# Varying a nanobody against bacterial glutaredoxin

The target was a bacterial glutaredoxin.

Target sequence: MDVKEETSAAKKLGAEKARELIKSASRIVVMKGKKVTTFDRKQDKPSEDEMLAAMLGTTGNLRAPTVVRGKTVLVGFNAEIYEEFLG

Starting nanobody, numbered sequentially along the chain: QVQLVESGGALVQPGGSLRLSCAASGFTDSNGVMSWYRQAPGKEREWVAAIWKKRNYKSYEDSVKGRFTISRDDARNTVYLQMNSLKPEDTAVYYCARYDRVGGVRRQYWGQGTQVTVSS

Folding the sequences together gives this model.
Amino acid sequence: MDVKEETSAAKKLGAEKARELIKSASRIVVMKGKKVTTFDRKQDKPSEDEMLAAMLGTTGNLRAPTVVRGKTVLVGFNAEIYEEFLG
Amino acid sequence: QVQLVESGGALVQPGGSLRLSCAASGFTDSNGVMSWYRQAPGKEREWVAAIWKKRNYKSYEDSVKGRFTISRDDARNTVYLQMNSLKPEDTAVYYCARYDRVGGVRRQYWGQGTQVTVSS
Repeated sequence: MDVKEETSAAKKLGAEKARELIKSASRIVVMKGKKVTTFDRKQDKPSEDEMLAAMLGTTGNLRAPTVVRGKTVLVGFNAEIYEEFLG
Repeated sequence: QVQLVESGGALVQPGGSLRLSCAASGFTDSNGVMSWYRQAPGKEREWVAAIWKKRNYKSYEDSVKGRFTISRDDARNTVYLQMNSLKPEDTAVYYCARYDRVGGVRRQYWGQGTQVTVSS
């Protein structure tokens, strides 16, 4: 299964893109520095506001990099997590 | 034993360009994720760019997108970071990193870093 990187379009708010990803994903993994937060929508039923706050940067853009594989979305970069979920 | 060696750091003026190199040796699997990080004085180390040939993947941190380009030369087992339109906020020690399997264990390996200073 190919990995697809997602980015905000120049004319579109990052929140709109993030909401699209939230609708299609069963799991969203957010990586900020050493901190890794997993939103498993089947088990935890996290709020949309919690997920948006984690996925967006201070400017409201979807944090780079954002990649999708199947129903898992990775936001941010961590090489160990990338190998685990994409390798 | 595995090793990552960065080179190419220098003092440059704003608007200038540099090309950093990261030569890898001792790794038996060349499909690991190669990445660049940087650490400015008084700040935590932060991710800059990554390249993963296995997945045909390149990505960049937002503040460098359009200015920096990561690439690799498989024959020389070397990863490059071409840095254009440099700004004072790009001043940092730049580290090459590789997440790979060595001796049955996967871990992140680091170089010693190369200093980039952008100042008039």

All structures and binding outcomes here were computed predictions, not measurements.

When the binder's V33->L was introduced in CDR1, predicted binding became much tighter. Valine had rested against the target's F77, and leucine kept that contact while also reaching A79, so its extra length probably filled this nonpolar patch better. The binder's K54 also gained contact with the target's G87. This variant became the incumbent, the design on which further mutations were made.

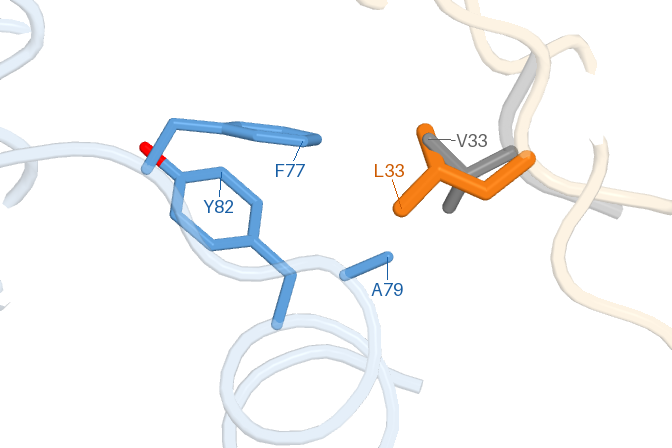
V33->L beside target residues F77, A79 and Y82, with the old side chain gray, the new one orange and the target's residues blue. The close-ups each come from a single predicted structure, whose polar contacts are dashed; the text counts only contacts that most of the models share.

Pairing S35->Y in CDR1 with R55->E in CDR2 greatly weakened predicted affinity. Serine had only grazed the target's F77, while arginine had hydrogen-bonded to the backbone of target L86, despite lying near the target's positively charged R69. The variant could not be placed reliably on the target, so there were no new contacts to explain the loss or assign it to either mutation.

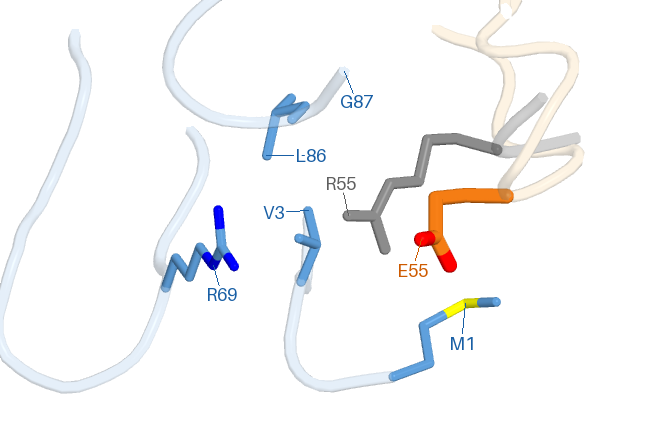
R55->E with target residues M1, V3, R69, L86 and G87.

The outcome of W52->N in CDR2 was a far less stable modelled complex. Tryptophan had spread across the target's Y82, E83, L86 and G87, at the end of its C-terminal helix. No trustworthy arrangement emerged with asparagine, which was presumably too small and polar to replace that broad ring. The incumbent stayed.

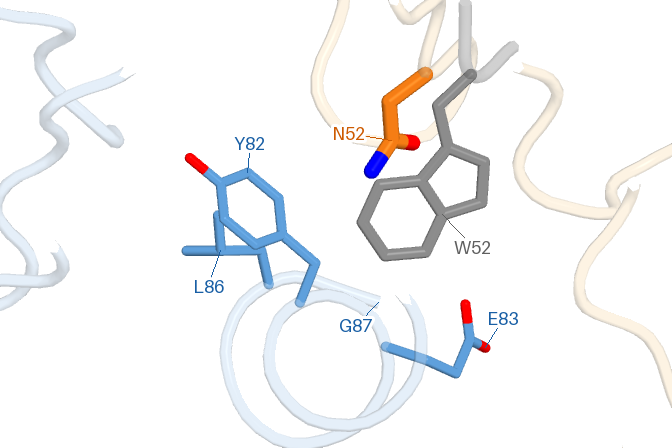
W52->N with target residues Y82, E83, L86 and G87.

With Y57->W and K58->I introduced together in CDR2, predicted binding tightened. Tyrosine had touched the target's V67 and hydrogen-bonded to its Y82. Tryptophan gave up the bond but lay against both residues and added the target's P65 and F77. Position 58 only skimmed target E5 before and after, while the binder's S59 gained a hydrogen bond to it. The larger ring was a plausible contributor, though this pair did not separate the two effects. Both mutations were carried forward.

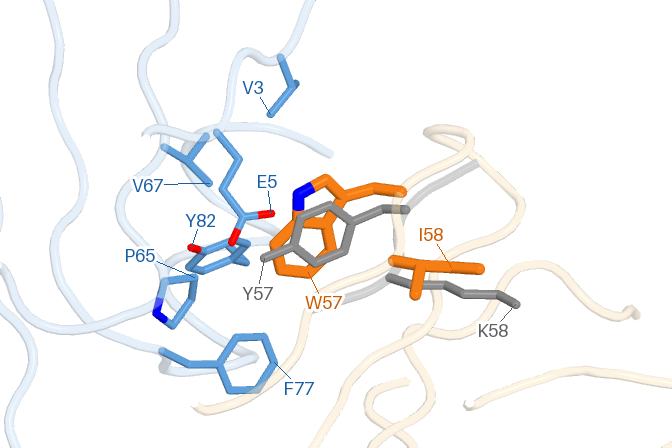
Y57->W and K58->I with target residues V3, E5, P65, V67, F77 and Y82.

Combining L33->F with R55->N sharply lowered expected affinity. Phenylalanine kept leucine's contacts and extended to the target's Y82 and E83, but the binder's W52 lost Y82 and its K54 lost a salt bridge to E83. Arginine had touched the target's M1 and G87 and hydrogen-bonded to the backbone of L86 and G87, whereas asparagine merely brushed L86. Crowding, lost bonds or both could have been responsible, and neither mutation was kept.

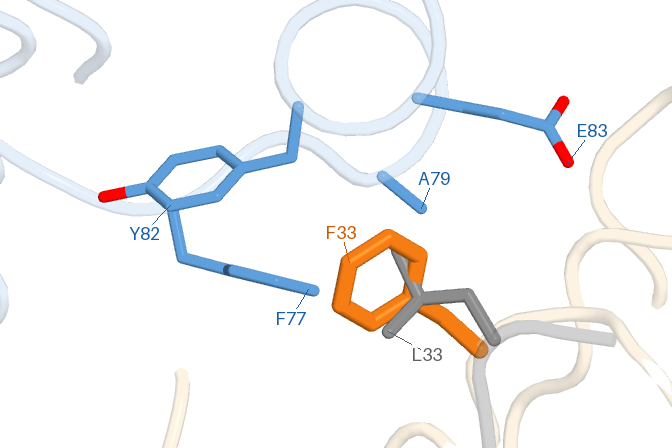
L33->F with target residues F77, A79, Y82 and E83.

The result of S35->N was a less stable predicted complex. Asparagine pressed against the target's F77, which serine had hardly reached. However, the binder's framework residue Y37 lost its own contact with F77, and its K54 let go of the target's E83 and G87. The larger side chain may have disturbed the surrounding fit, and serine was retained.

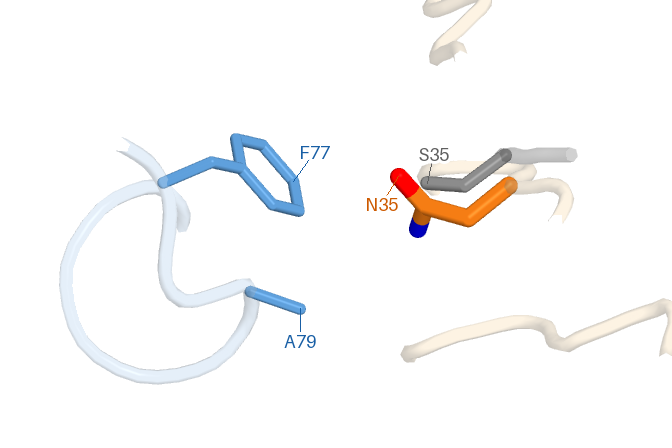
S35->N with target residues F77 and A79.

When Y99->H was introduced in CDR3, modelled binding loosened. Tyrosine had covered A79, E80 and E83 along the target's helix, but histidine held only A79. The binder's R101 formed a salt bridge to target E83 as its K54 lost one. The smaller ring probably covered too little of the helix, and the incumbent stood.

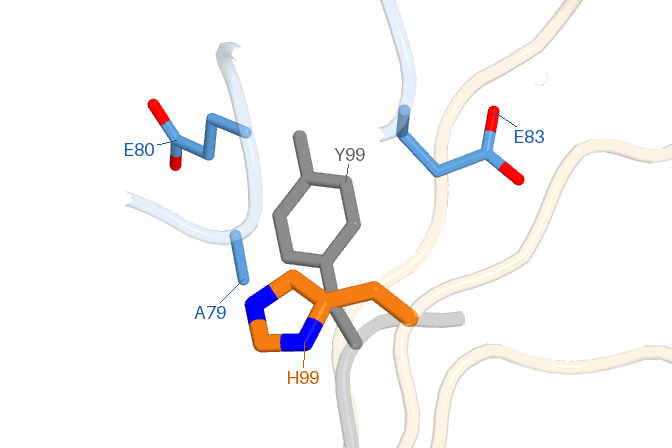
Y99->H with target residues A79, E80 and E83.

W52->N, now made in the incumbent carrying W57 and I58, severely weakened predicted affinity. Tryptophan's hold on the target's Y82, E83, L86 and G87 shrank to a faint touch on L86. The binder's L33 picked up target Y82 while losing A79, and its W57 reached target L86, but these adjustments apparently could not replace the missing ring. W52 stayed.

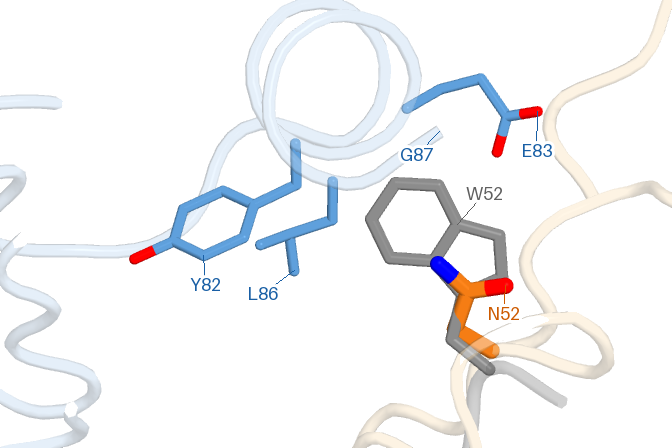
W52->N beside the target's Y82, E83, L86 and G87.

The effect of S59->K in CDR2 was to destabilize the modelled complex. Serine's hydrogen bond to the target's E5 gave way to a lysine contact with P65, and the binder's W57 lost target V67. Lysine formed no salt bridge with E5, so it may have brought a charge to a largely nonpolar surface for little return. It was not kept.

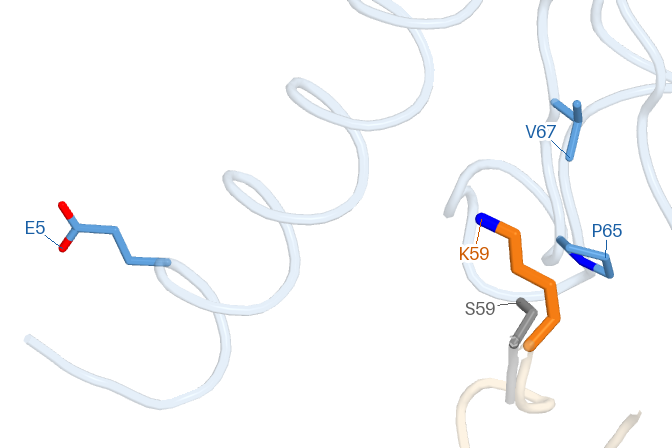
S59->K with target residues E5, P65 and V67.

With S59->F introduced, predicted binding grew tighter. Phenylalanine also gave up the hydrogen bond, but it settled against the target's E5, P65, V67 and Y82. The binder's W57 exchanged target V67 and F77 for L86, and its Y37 lost F77. Broad aromatic packing seemed to be worth more here than serine's polar contact, and this variant became the incumbent.

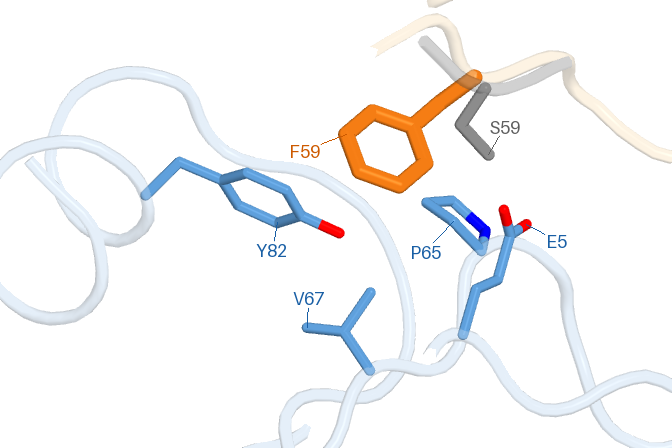
S59->F with target residues E5, P65, V67 and Y82.

Together, S35->Y and R55->G greatly reduced computed affinity. Tyrosine reached the target's F77, A79 and E83 and hydrogen-bonded to E83, but the nanobody shifted, with its L33 losing target F77 and A79 and its W52 losing target Y82. Glycine kept none of arginine's hold on the target's chain ends. Either added bulk or lost anchoring could have moved the binder, and the pair was dropped.

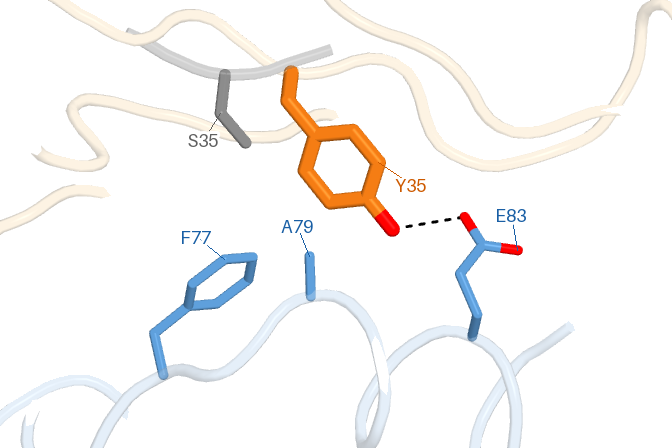
S35->Y with target residues F77, A79 and E83.

The outcome of W52->M was a less stable predicted complex. Methionine retained the target's Y82 and L86 but not E83 or G87. The binder's K54 also lost those last two, and its R55 lost the bond to the backbone of target L86. A flexible nonpolar chain appeared to do only part of tryptophan's job, so the incumbent remained.

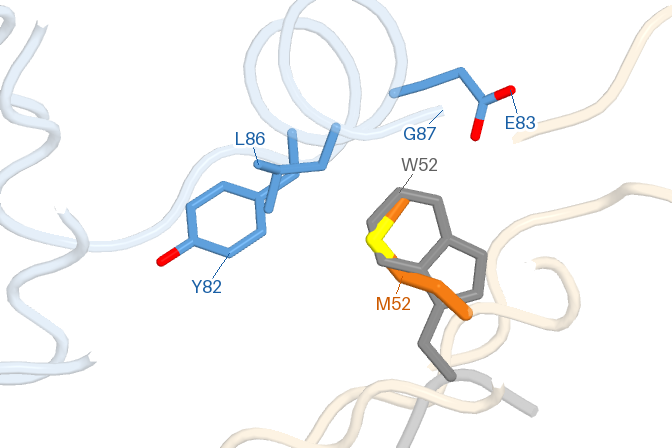
W52->M with target residues Y82, E83, L86 and G87.

When L33->E was introduced along with R106->N in CDR3, expected binding became much looser. Glutamate kept the target's F77 but lost A79, and it placed a negative charge on a nonpolar patch. Asparagine made no lasting contact where arginine had formed a salt bridge with target E83. Both changes looked chemically costly, though their shares could not be separated, and neither was carried forward.

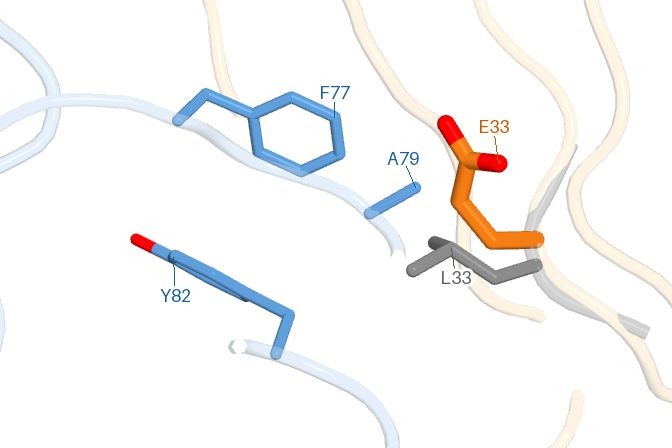
L33->E with target residues F77, A79 and Y82.

The reversion W57->Y weakened predicted affinity. In this incumbent, tryptophan lay against the target's V3 and L86, while tyrosine reached only V3. Because the binder's I58 stayed in place, this variant isolated a benefit of tryptophan itself, probably its ability to span separate nonpolar side chains. W57 was retained.

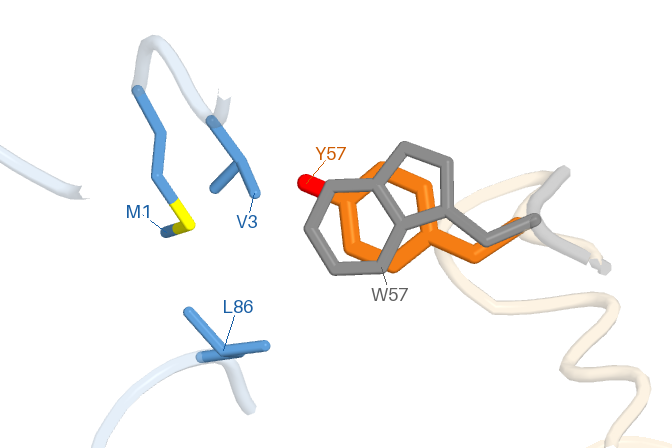
W57->Y with target residues M1, V3 and L86.

The consequence of S35->D was a destabilized modelled complex. Like serine, aspartate only grazed the target's F77, and it added a light touch on A79. Around it, the binder's L33 traded target A79 for E83, its K54 lost the salt bridge to E83, and the hydrogen bond to the backbone of target G87 passed from binder R55 to K54. Extra size again seemed to unsettle the neighbors, perhaps aggravated by negative charge near an acidic helix. Serine stayed.

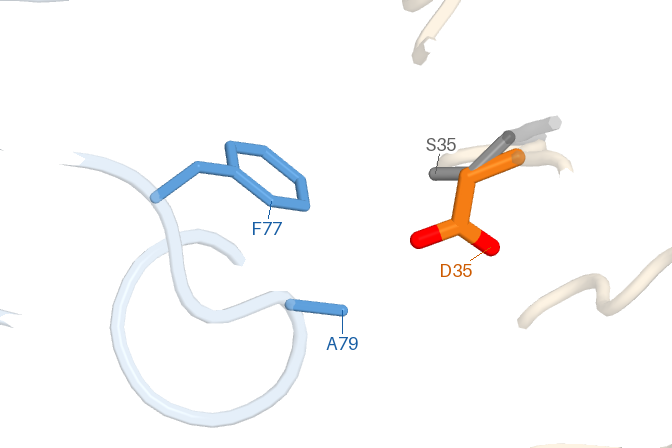
S35->D with target residues F77 and A79.

With F59->I introduced, predicted binding was far looser. Phenylalanine had stretched across the target's E5, P65, V67 and Y82, but isoleucine held only Y82. Being hydrophobic was evidently not enough, and the site seemed to need the reach and flat face of a ring. The incumbent kept F59.

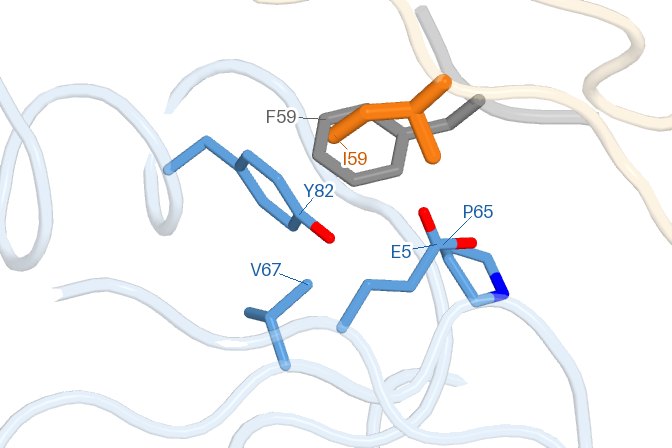
F59->I with target residues E5, P65, V67 and Y82.

R55->L combined with Y99->M cut computed affinity steeply. Leucine touched the target's L86, but its side chain could not make arginine's hydrogen bonds to the backbone. Methionine met the same target residues as tyrosine, A79, E80 and E83, while the binder's R101 replaced its K54 in a salt bridge to E83. The contact loss was clearer at position 55, but the missing ring at 99 may also have mattered. Both mutations were dropped.

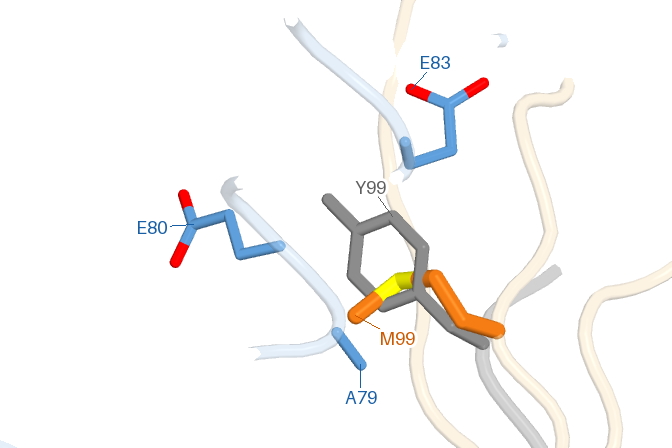
Y99->M with target residues A79, E80 and E83.

The result of Y99->D was a less stable predicted complex. Tyrosine's packing on the target's A79, E80 and E83 dwindled to glancing contacts with A79 and E83, and the binder's R101 again took over the salt bridge from K54. A short acidic side chain was probably a poor match for a helix face bearing glutamates. The incumbent was unchanged.

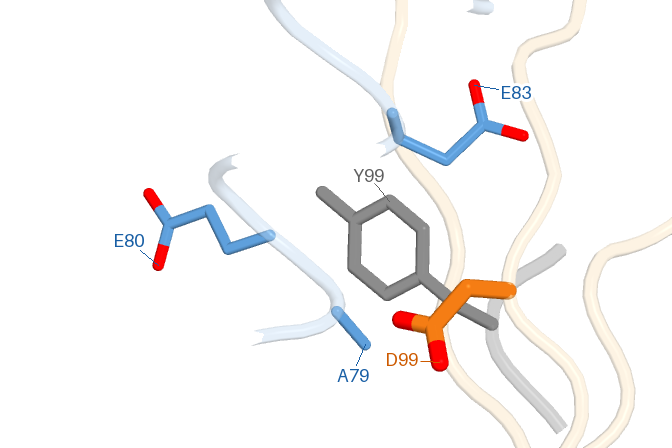
Y99->D with target residues A79, E80 and E83.

When R55->F and F59->S were introduced together, modelled binding loosened greatly. Phenylalanine at 55 lay against the target's M1, L86 and G87 but lacked arginine's hydrogen bonds. Serine at 59 scarcely reached target P65, leaving behind E5, V67 and Y82, and the binder's W57 moved off target V3 and onto F77 and Y82. Either mutation could have contributed, and neither was kept.

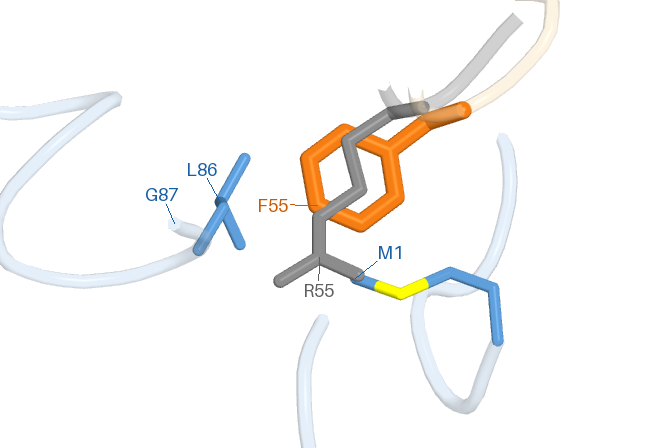
R55->F with target residues M1, L86 and G87.

The best design overall carried V33->L, Y57->W, K58->I and S59->F. It was predicted to bind far more tightly than the starting nanobody, and its interface was modelled with confidence.

Final sequence: QVQLVESGGALVQPGGSLRLSCAASGFTDSNGLMSWYRQAPGKEREWVAAIWKKRNWIFYEDSVKGRFTISRDDARNTVYLQMNSLKPEDTAVYYCARYDRVGGVRRQYWGQGTQVTVSS

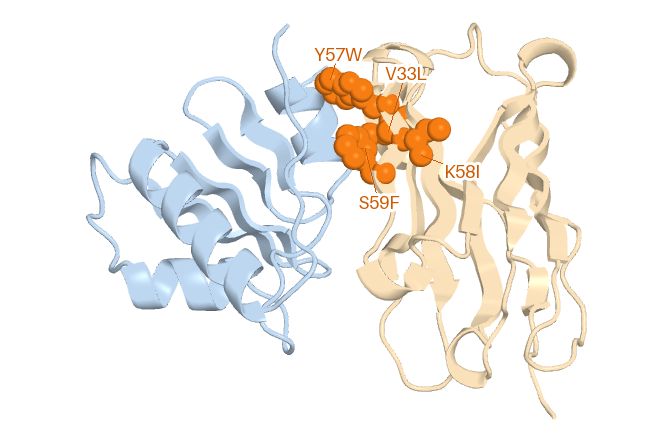
The whole final complex, with the target pale blue, the binder pale orange and the side chains that differ from the start shown as orange spheres.

Against this target, the predictions favored broad nonpolar packing, much of it from aromatic residues in CDR2. The binder's W52 covered the end of the target's C-terminal helix, W57 spanned target V3 and L86, and F59 lay across target E5, P65, V67 and Y82. In CDR1, a medium-sized leucine at 33 suited the target's F77 and A79, with a small serine preferred at 35. The binder's W47 and A50 also lined target F77, though neither was varied, and I58 had no demonstrated role of its own.

Around that core, the predictions favored tyrosine at binder position 99, lying along the target's A79, E80 and E83, and designs that kept their positive charges. The binder's R55 hydrogen-bonded to the target's C-terminal backbone, while its K54 and R106 formed salt bridges with target E83. The case for these charges was less direct, since R55 and R106 changed only alongside other mutations and K54 never changed.

The changes to avoid, as modelled, were shrinking or removing the rings at binder positions 52, 57, 59 and 99, enlarging position 35, and bringing acidic side chains toward the target's F77 and its glutamate-bearing helix. New contacts at a mutated residue were not enough on their own, and had to be weighed against what its neighbors lost.